How can a nanobody grip a patch of β-strands where small hydrophobic side chains lie among an arginine, a histidine, glutamines and threonines? It has to cover the nonpolar surface while leaving the polar groups with partners. This is the problem posed by a site on N-acetylglutamate synthase from Bacillaceae.

Target sequence: MIDYNNRQFVTIRQAKKGEVSSKTYFSYKQEGPILTATYSGGDILKGNMVGMVDENGSIQMTYSHINQDHEIRGGKCTAVPHILPDGRLQLTETWTPSGEESRQEVIAVEEVSEMIYTPQIIFN

Starting nanobody: QVQLVESGGGLVQAGGSLRLSCAASGFPFDIYDMAWFRRAPGKEREFVAAISYDEGSTYYADSVKGRFTISRDHAKNTVSLQMNSLRPEDTAVYYCAASLSIIGGRIPEREVSYWGQGTRVTVSA

Here is the predicted structure of the unmutated complex.
């Protein structure tokens, strides 16, 4: 089982222009088979995911985010991993917006080579 | 299940032509760069040609430039290699490959995500 805990990813490809595009960064946390992620960048102000990882490292999540137009978006995301020779991960992700199941968006993300430190969100 | 299935190999005389095809399934074909590699008897597998996922760029090993043409069909999830003016040194097993990166005008073998089983091409003198 692949461990996603404390790993960061950046979007490297998109099949079509969408909200999750270049410069979107993802930070994962994992407790057992349960994943959470936060993401931002590009057209996304703030996003969250929660889901499960299976024994092959494939992921099923729900997502919600606020985009640059201050619209609330949500849906389902599935991801399939590939391990690079240096041990970093790539994920091929299919994003399915709620109520628009025929409008899937496919992207690829790749684990960053060096941790990206950004100002942390302070929780009240 | 990811599958890359090559076809179109066979025996051909020098100066002849062959067209290889690779049918892809089980992964999101449209976001992957596609490539052909080959392994000649007793040699290491080498890069032959690649085409970017957006079809904006094609790349060729120097030994095949001007003779081989790579193309892809997003509607059919296929990639093809048209091989013209074939030479005995083109004799090899040809492999279809998928990757999320092209580096330095080729796909490094270590960056390949998925490999096909290969199809044999034999070019007789």
């Amino acid at each position: 089982m692949i461990d996603y805990n404390n790993r960061q990813f950046v979007t490297i490809r998109q099949a079509k222009k969408g909200e999750v595009s270049s410069k979107t960064y993802f930070s994962y946390k994992q407790e057992g088979p349960i994943l959470t992620a936060t993401y931002s960048g590009g057209d996304i102000l703030k996003g969250n995911m929660v889901g499960m990882v299976d024994e092959n490292g494939s992921i099923q999540m729900t997502y919600s985010h606020i985009n640059q137009d201050h619209e609330i978006r949500g849906g389902k995301c599935t991801a399939v991993p590939h391990i690079l020779p240096d041990g970093r991960l790539q994920l091929t992700e299919t994003w399915t917006p709620s109520g628009e199941e025929s409008r899937q968006e496919v992207i690829a993300v790749e684990e960053v080579s060096e941790m990206i430190y950004t100002p942390q969100i302070i929780f009240n | 299940q990811v599958q890359l299935v090559e076809s179109g190999g066979g025996l051909v005389q020098a100066g002849g032509s062959l067209r290889l095809s690779c049918a892809a399934s089980g992964f999101p074909f449209d976001i992957y760069d596609m490539a052909w590699f080959r392994r000649a008897p007793g040699k290491e597998r080498e890069f032959v040609a690649a085409i970017s996922y957006d079809e904006g760029s094609t790349y060729y090993a120097d030994s095949v430039k001007g003779r081989f043409t790579i193309s892809r069909d997003h509607a059919k999830n296929t990639v093809s290699l048209q091989m013209n003016s074939l030479r005995p040194e083109d004799t090899a097993v040809y492999y279809c490959a998928a990757s999320l990166s092209i580096i330095g005008g080729r796909i490094p073998e270590r960056e390949v995500s998925y490999w096909g089983q290969g199809t044999r091409v034999t070019v007789s003198a």

All structures and binding effects here come from computation, not experiment. Numbering runs sequentially along each chain, with no antibody scheme, and every mutation is in the binder.

At the start, the binder's CDR1 loop sets I31 against the strands, hydrogen bonds through Y32 to target T92, and pairs D33 with target R13. In CDR2, Y53 rests on the same arginine, while CDR3 reaches target H82, P85 and Q90.

What does E55->G + R110->S + S113->Y do to the starting design? The mutant is predicted to bind better and is carried forward. In CDR3, Y113 keeps serine's contact with target H82 and adds a hydrogen bond to target Q90, while S110 nearly lets go of target P85. Position 55 in CDR2 has no lasting contact either way. The new bond is a plausible cause, but the three effects cannot be separated.

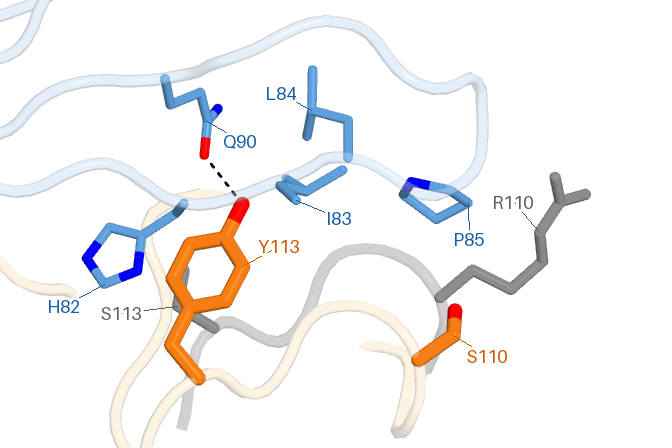
S113->Y and R110->S near target H82, P85 and Q90, with old side chains gray, new ones orange and target residues blue. Dashes in these pictures mark polar contacts in a single prediction; the discussion ignores those that don't recur across predictions.

How does P28->S + I102->P + E111->Y + Y113->V fare on that background? It is a predicted gain and becomes the best design so far. Y111 covers target L84 as well as P85, a nonpolar pair that probably suits a ring better than a carboxylate. V113 gives up the bond to target Q90, but binder S101 forms one. S28 still touches target V106, and P102 only grazes target R13.

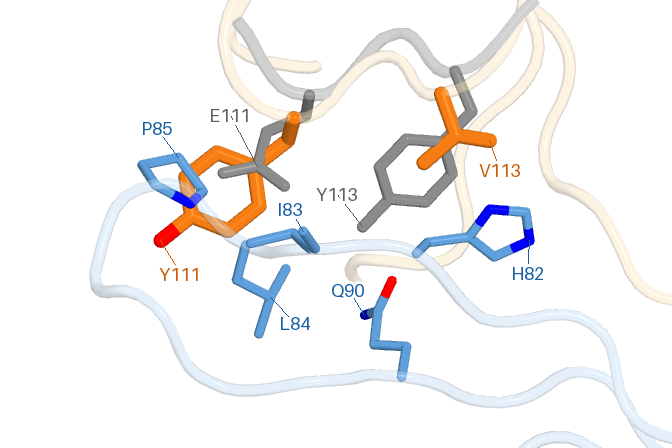
Y113->V and E111->Y beside target H82, L84, P85 and Q90.

What follows from Y114->L alone? The mutant underperforms in silico and is dropped. This CDR3 tyrosine lies against target H82, whereas leucine finds no stable contact, suggesting that the histidine is better served by a long, flat aromatic neighbor.

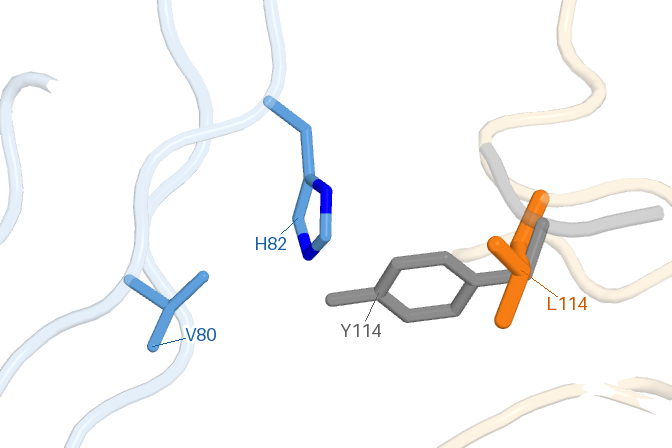
Y114->L near target V80 and H82.

How does P102->F + Y111->D + V113->H compare? It is expected to be a weaker binder. H113 gains a hydrogen bond to target Q90, but the short, charged D111 scarcely reaches target L84 and P85, and F102 finds no steady partner. Uncovering that nonpolar pair may outweigh the added bond.

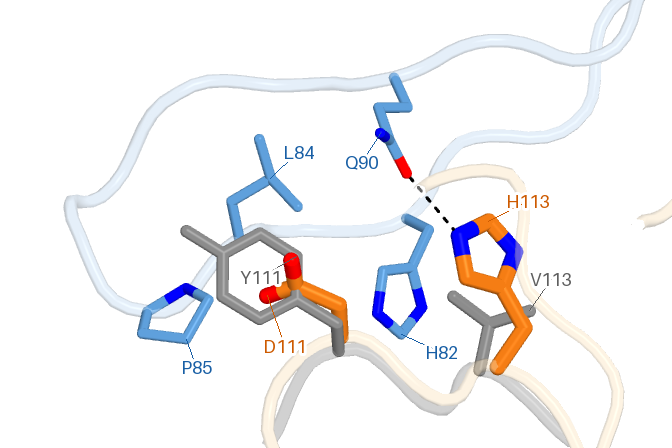
V113->H and Y111->D with target H82, L84, P85 and Q90.

What happens with V113->Y by itself? It is predicted to bind better and is kept. Both side chains touch target H82, but tyrosine also hydrogen bonds to target Q90, and binder I31 and L100 regain contact with target T92. This mutant isolates the tyrosine's benefit, which likely comes from offering a ring and a hydroxyl together.

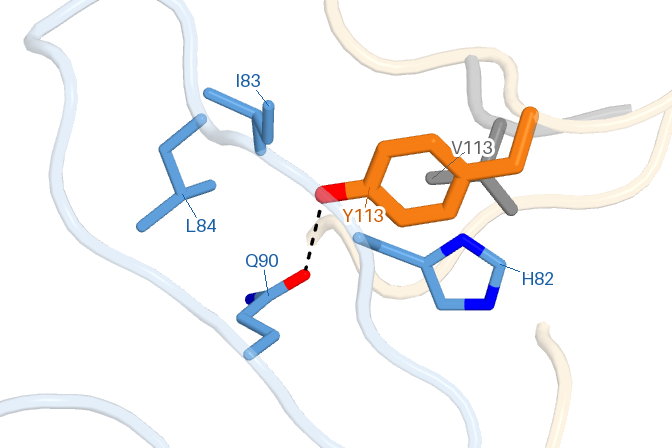
V113->Y beside target H82 and Q90.

Where does D30->N + Y53->N + Y111->S + Y114->I lead? To a large predicted loss, with no reliable model of the complex. D30 only brushed target A15, but the three tyrosines lay on target R13, L84 with P85, and H82, respectively. Removing so much aromatic surface is the likely cost.

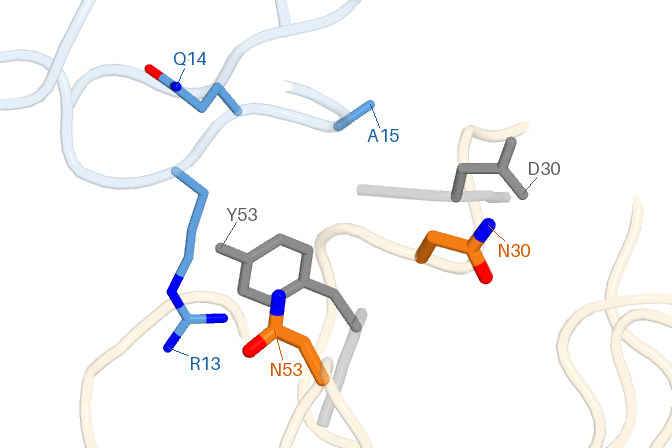
Y53->N and D30->N near target R13, Q14 and A15.

What is the effect of I31->W + Y53->E + S110->L? The mutant is predicted to bind far worse, and its placement is uncertain. I31 had nestled among target R13, Q14, A15, T92, V106 and I107, where tryptophan may be too bulky. Glutamate also removes the ring lying on target R13, while S110 had little contact to lose.

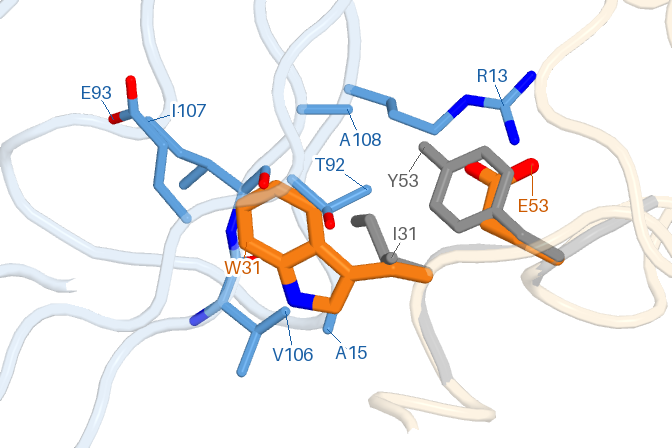
I31->W and Y53->E overlaid on the earlier pose, near target R13, A15, T92 and V106.

And D33->W on its own? It underperforms in silico by a wide margin. The salt bridge to target R13 gives way to a glancing touch, and neighboring binder Y32 loses its packing against target H82 and T92. Aspartate appears to supply both the matching charge and a size that lets CDR1 sit properly.

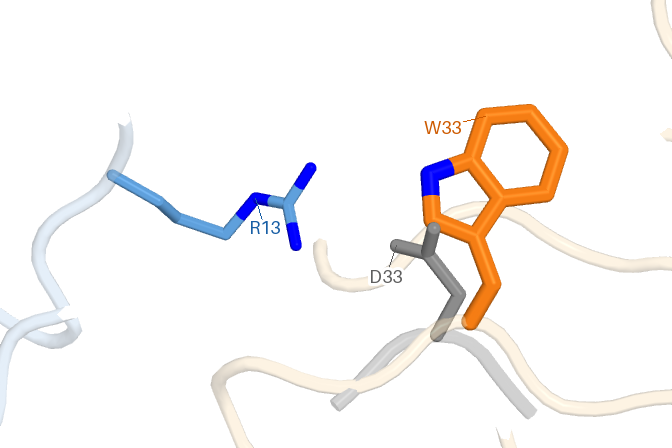
D33->W beside target R13.

How does I31->T + Y111->L + Y113->L turn out? It is expected to be a much weaker binder, and no trustworthy pose emerges. Threonine puts a smaller, polar group at the closely surrounded position 31, and leucine cannot reproduce Y113's hydrogen bond to target Q90. Either could matter, as could losing the ring at 111.

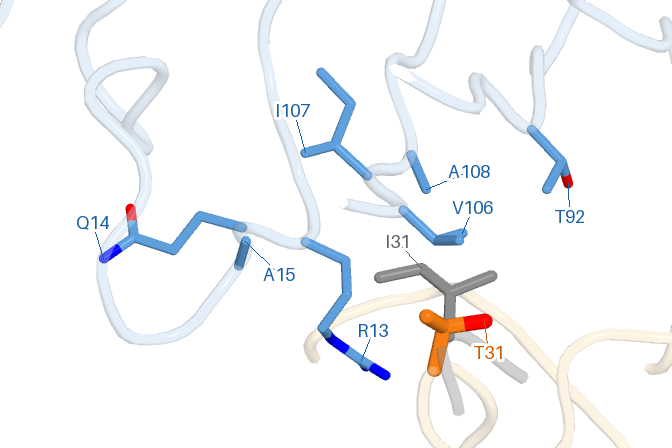
I31->T among target R13, A15, T92, V106 and I107.

What does S28->A change? Predicted binding is about the same, so serine stays. This CDR1 residue skims target T94 and V106, and alanine skims only V106, so the hydroxyl seems to contribute little.

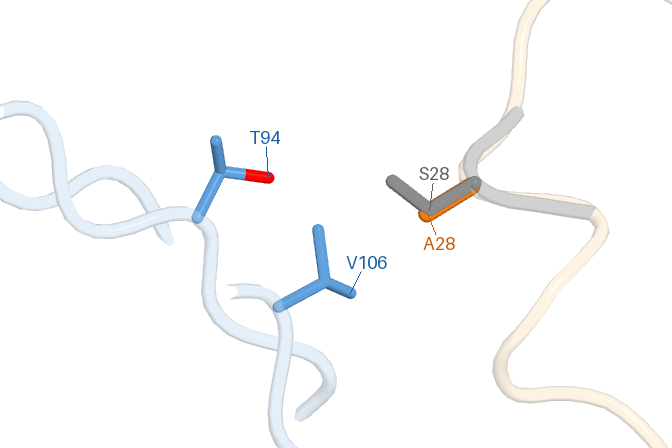
S28->A near target T94 and V106.

What comes of Y53->W + S101->R + Y111->R + Y113->T? The result is a large predicted loss. There are new contacts: W53 reaches target Q14, R101 makes a backbone hydrogen bond with target R13, and R111 forms a salt bridge with target E110. However, R111 leaves target L84 and P85 and approaches the like-charged target R88, while T113 loses the bond to target Q90. These costs apparently dominate.

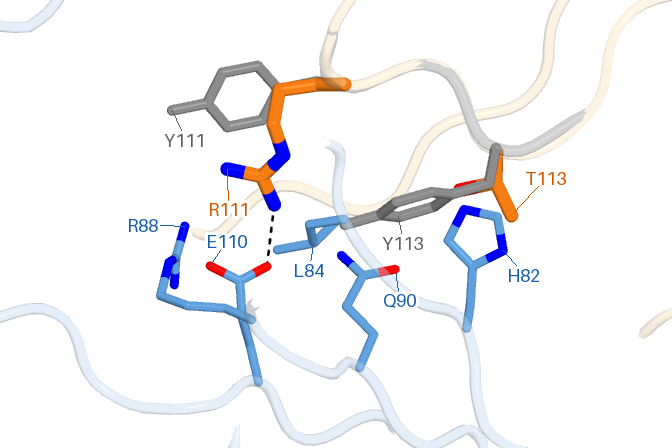
Y111->R and Y113->T near target H82, R88, Q90 and E110, with the old binder overlaid on the new pose.

How does the design respond to Y32->F + D33->L + S99->D + S101->K? It is predicted to bind far worse and cannot be placed with confidence. Phenylalanine lacks the hydroxyl for Y32's hydrogen bonds to target H82 and T92, and leucine cannot form D33's salt bridge. The new CDR3 charges, at positions that had little contact, evidently do not compensate.

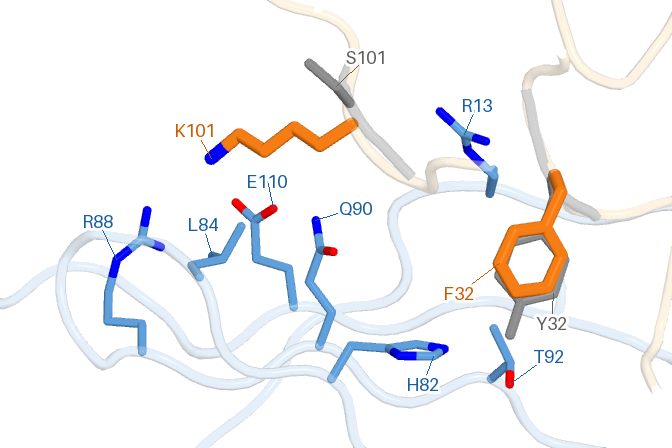
S101->K and Y32->F overlaid on the earlier pose, near target R13, H82, Q90 and T92.

What about Y53->E + L100->W + Y111->V? This mutant underperforms heavily in silico, leaving no dependable structure. L100 had fitted against target H82, Q90 and T92, where tryptophan may crowd the interface. The other two mutations strip rings from target R13 and from target L84 and P85, so the cause remains unresolved.

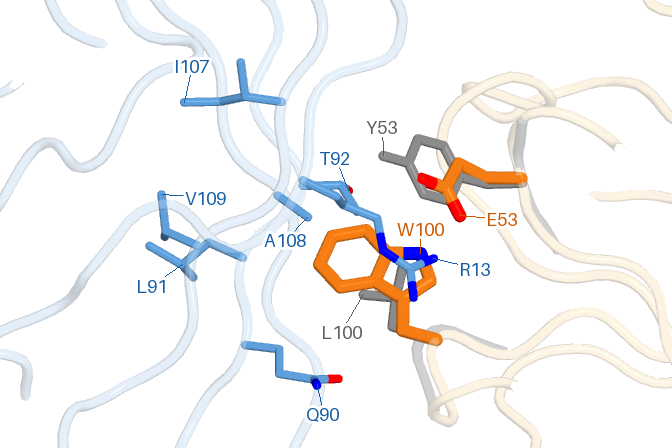
L100->W and Y53->E overlaid on the earlier pose, near target R13, Q90, T92 and A108.

How does Y53->W + S110->R + Y113->S perform? It is a predicted loss. W53 adds contact with target Q14 and R110 leans on target P85, but S113 no longer bonds to target Q90. Binder I31 and Y32 also lose the contacts they gained when positions 110 and 113 were first mutated, which suggests that CDR3 influences how CDR1 sits.

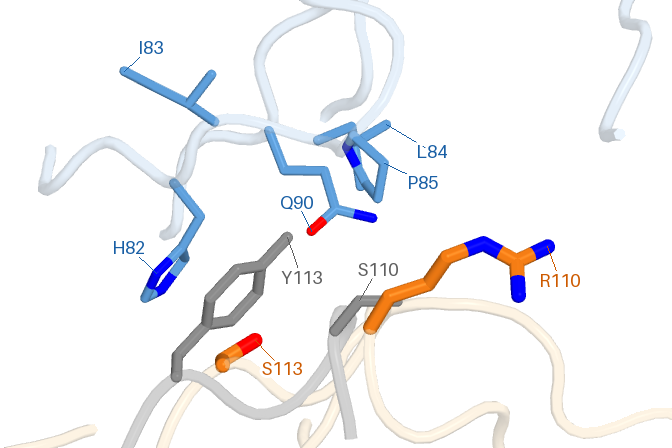
Y113->S and S110->R beside target H82, P85 and Q90.

What does the isomer swap L100->I do? Predicted binding is essentially unchanged, and leucine is retained. Isoleucine trades contact with target H82 and T92 for contact with target R13 and a backbone hydrogen bond to target Q90. The exchange appears roughly even.

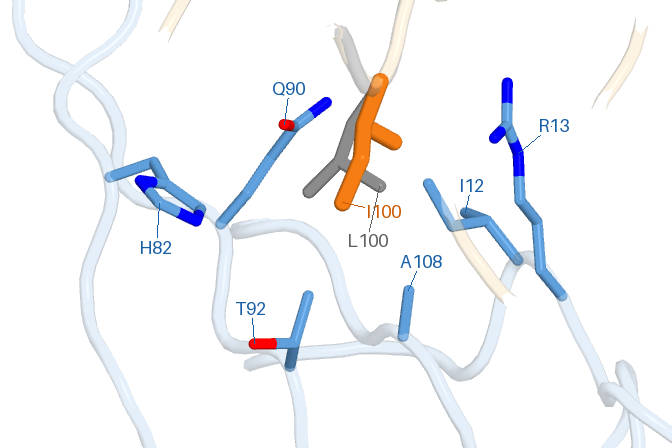
L100->I among target R13, H82, Q90 and T92.

Where does D30->F + S110->F + Y113->S leave the design? It is expected to be a much weaker binder. F30 now lies on target A15 and V106, and F110 on target L84, P85 and D86. Yet the binder shifts, position 113 loses its bond to target Q90, and Y32 parts from target H82. Added nonpolar contact seems a poor substitute for those hydrogen bonds.

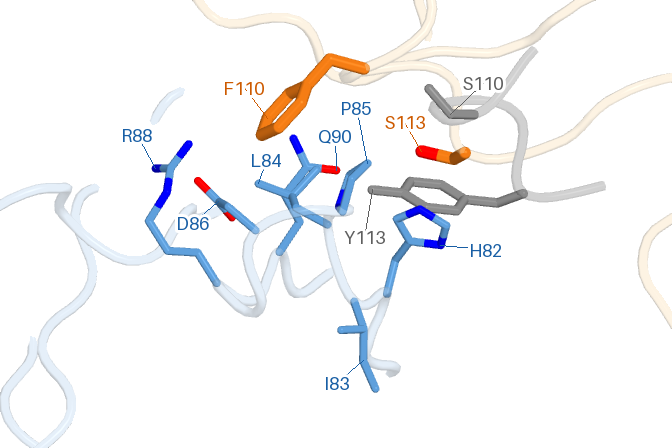
Y113->S and S110->F near target H82, L84, P85, D86 and Q90.

What results from D33->N + S101->T + Y111->L? A large predicted loss, with no credible bound arrangement. Asparagine keeps aspartate's size but lacks its charge, pointing again to the salt bridge with target R13. The two accompanying CDR3 mutations, especially the loss of Y111's ring, prevent a firm assignment.

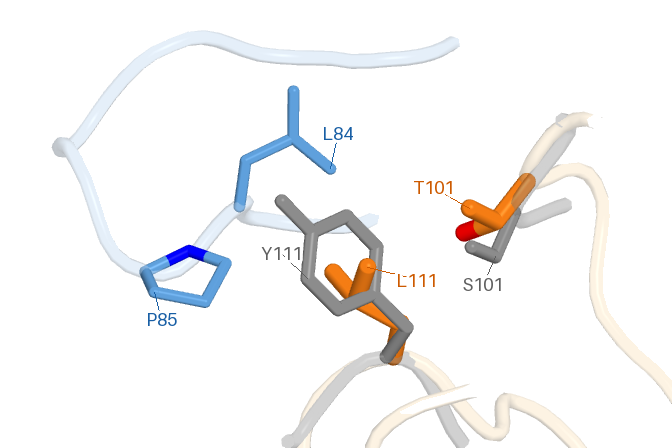
Y111->L and S101->T with target L84 and P85.

How does P102->I fare? It outperforms the best design so far in silico and is kept, restoring the starting residue. Proline grazed target R13 and isoleucine has no persistent contact, so the contacts do not explain the gain. Freeing the CDR3 backbone from proline's constraint is one possibility.

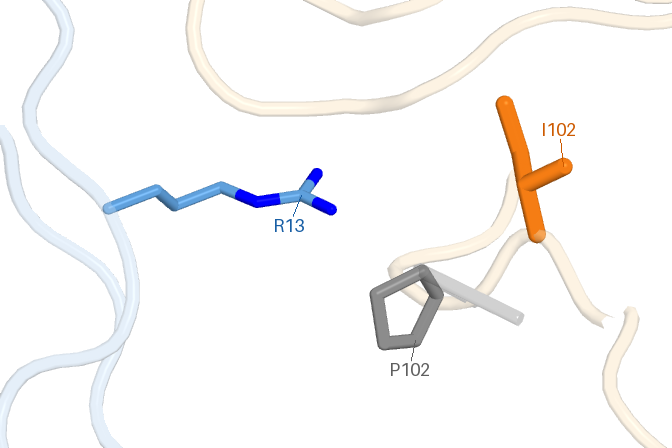
P102->I near target R13.

That mutant is the best design overall. It carries P28->S + E55->G + R110->S + E111->Y + S113->Y, has a confidently modelled interface, and is predicted to bind far better than the start.

Final sequence: QVQLVESGGGLVQAGGSLRLSCAASGFSFDIYDMAWFRRAPGKEREFVAAISYDGGSTYYADSVKGRFTISRDHAKNTVSLQMNSLRPEDTAVYYCAASLSIIGGRIPESYVYYWGQGTRVTVSA

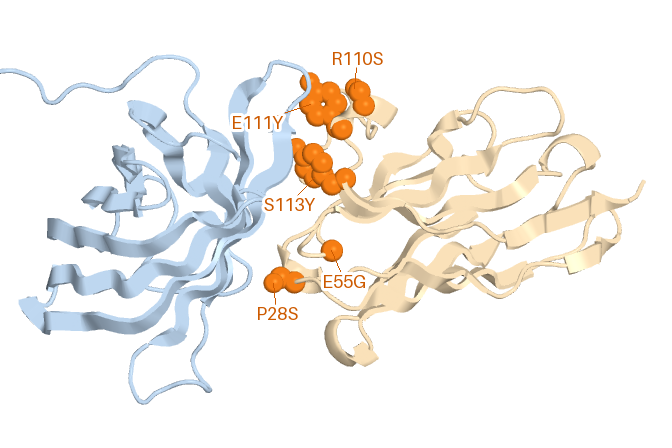
The whole final complex, with the target pale blue, the binder pale orange and side chains that differ from the start as orange spheres.

What, then, does this target want from a binder? Around target R13, the predictions favor a small acidic residue at binder position 33, an aromatic ring at 53, and isoleucine at 31 to fill the space beside target A15, V106 and I107. Around target H82, they favor three tyrosines: Y32 bonding to target H82 and T92, Y113 bonding to target Q90, and Y114 lying against the histidine. They also favor tyrosine at 111 over target L84 and P85, and accept leucine or isoleucine at 100. Single mutations support the choices at 33, 100, 113 and 114, while the others rest on combined mutations and modelled contacts.

The predictions argue against removing the charge at 33, placing proline at 102, or trading the tyrosines' hydrogen bonds for nonpolar bulk elsewhere. Less certainly, they disfavor tryptophan at 31 or 100 and a charged side chain at 111.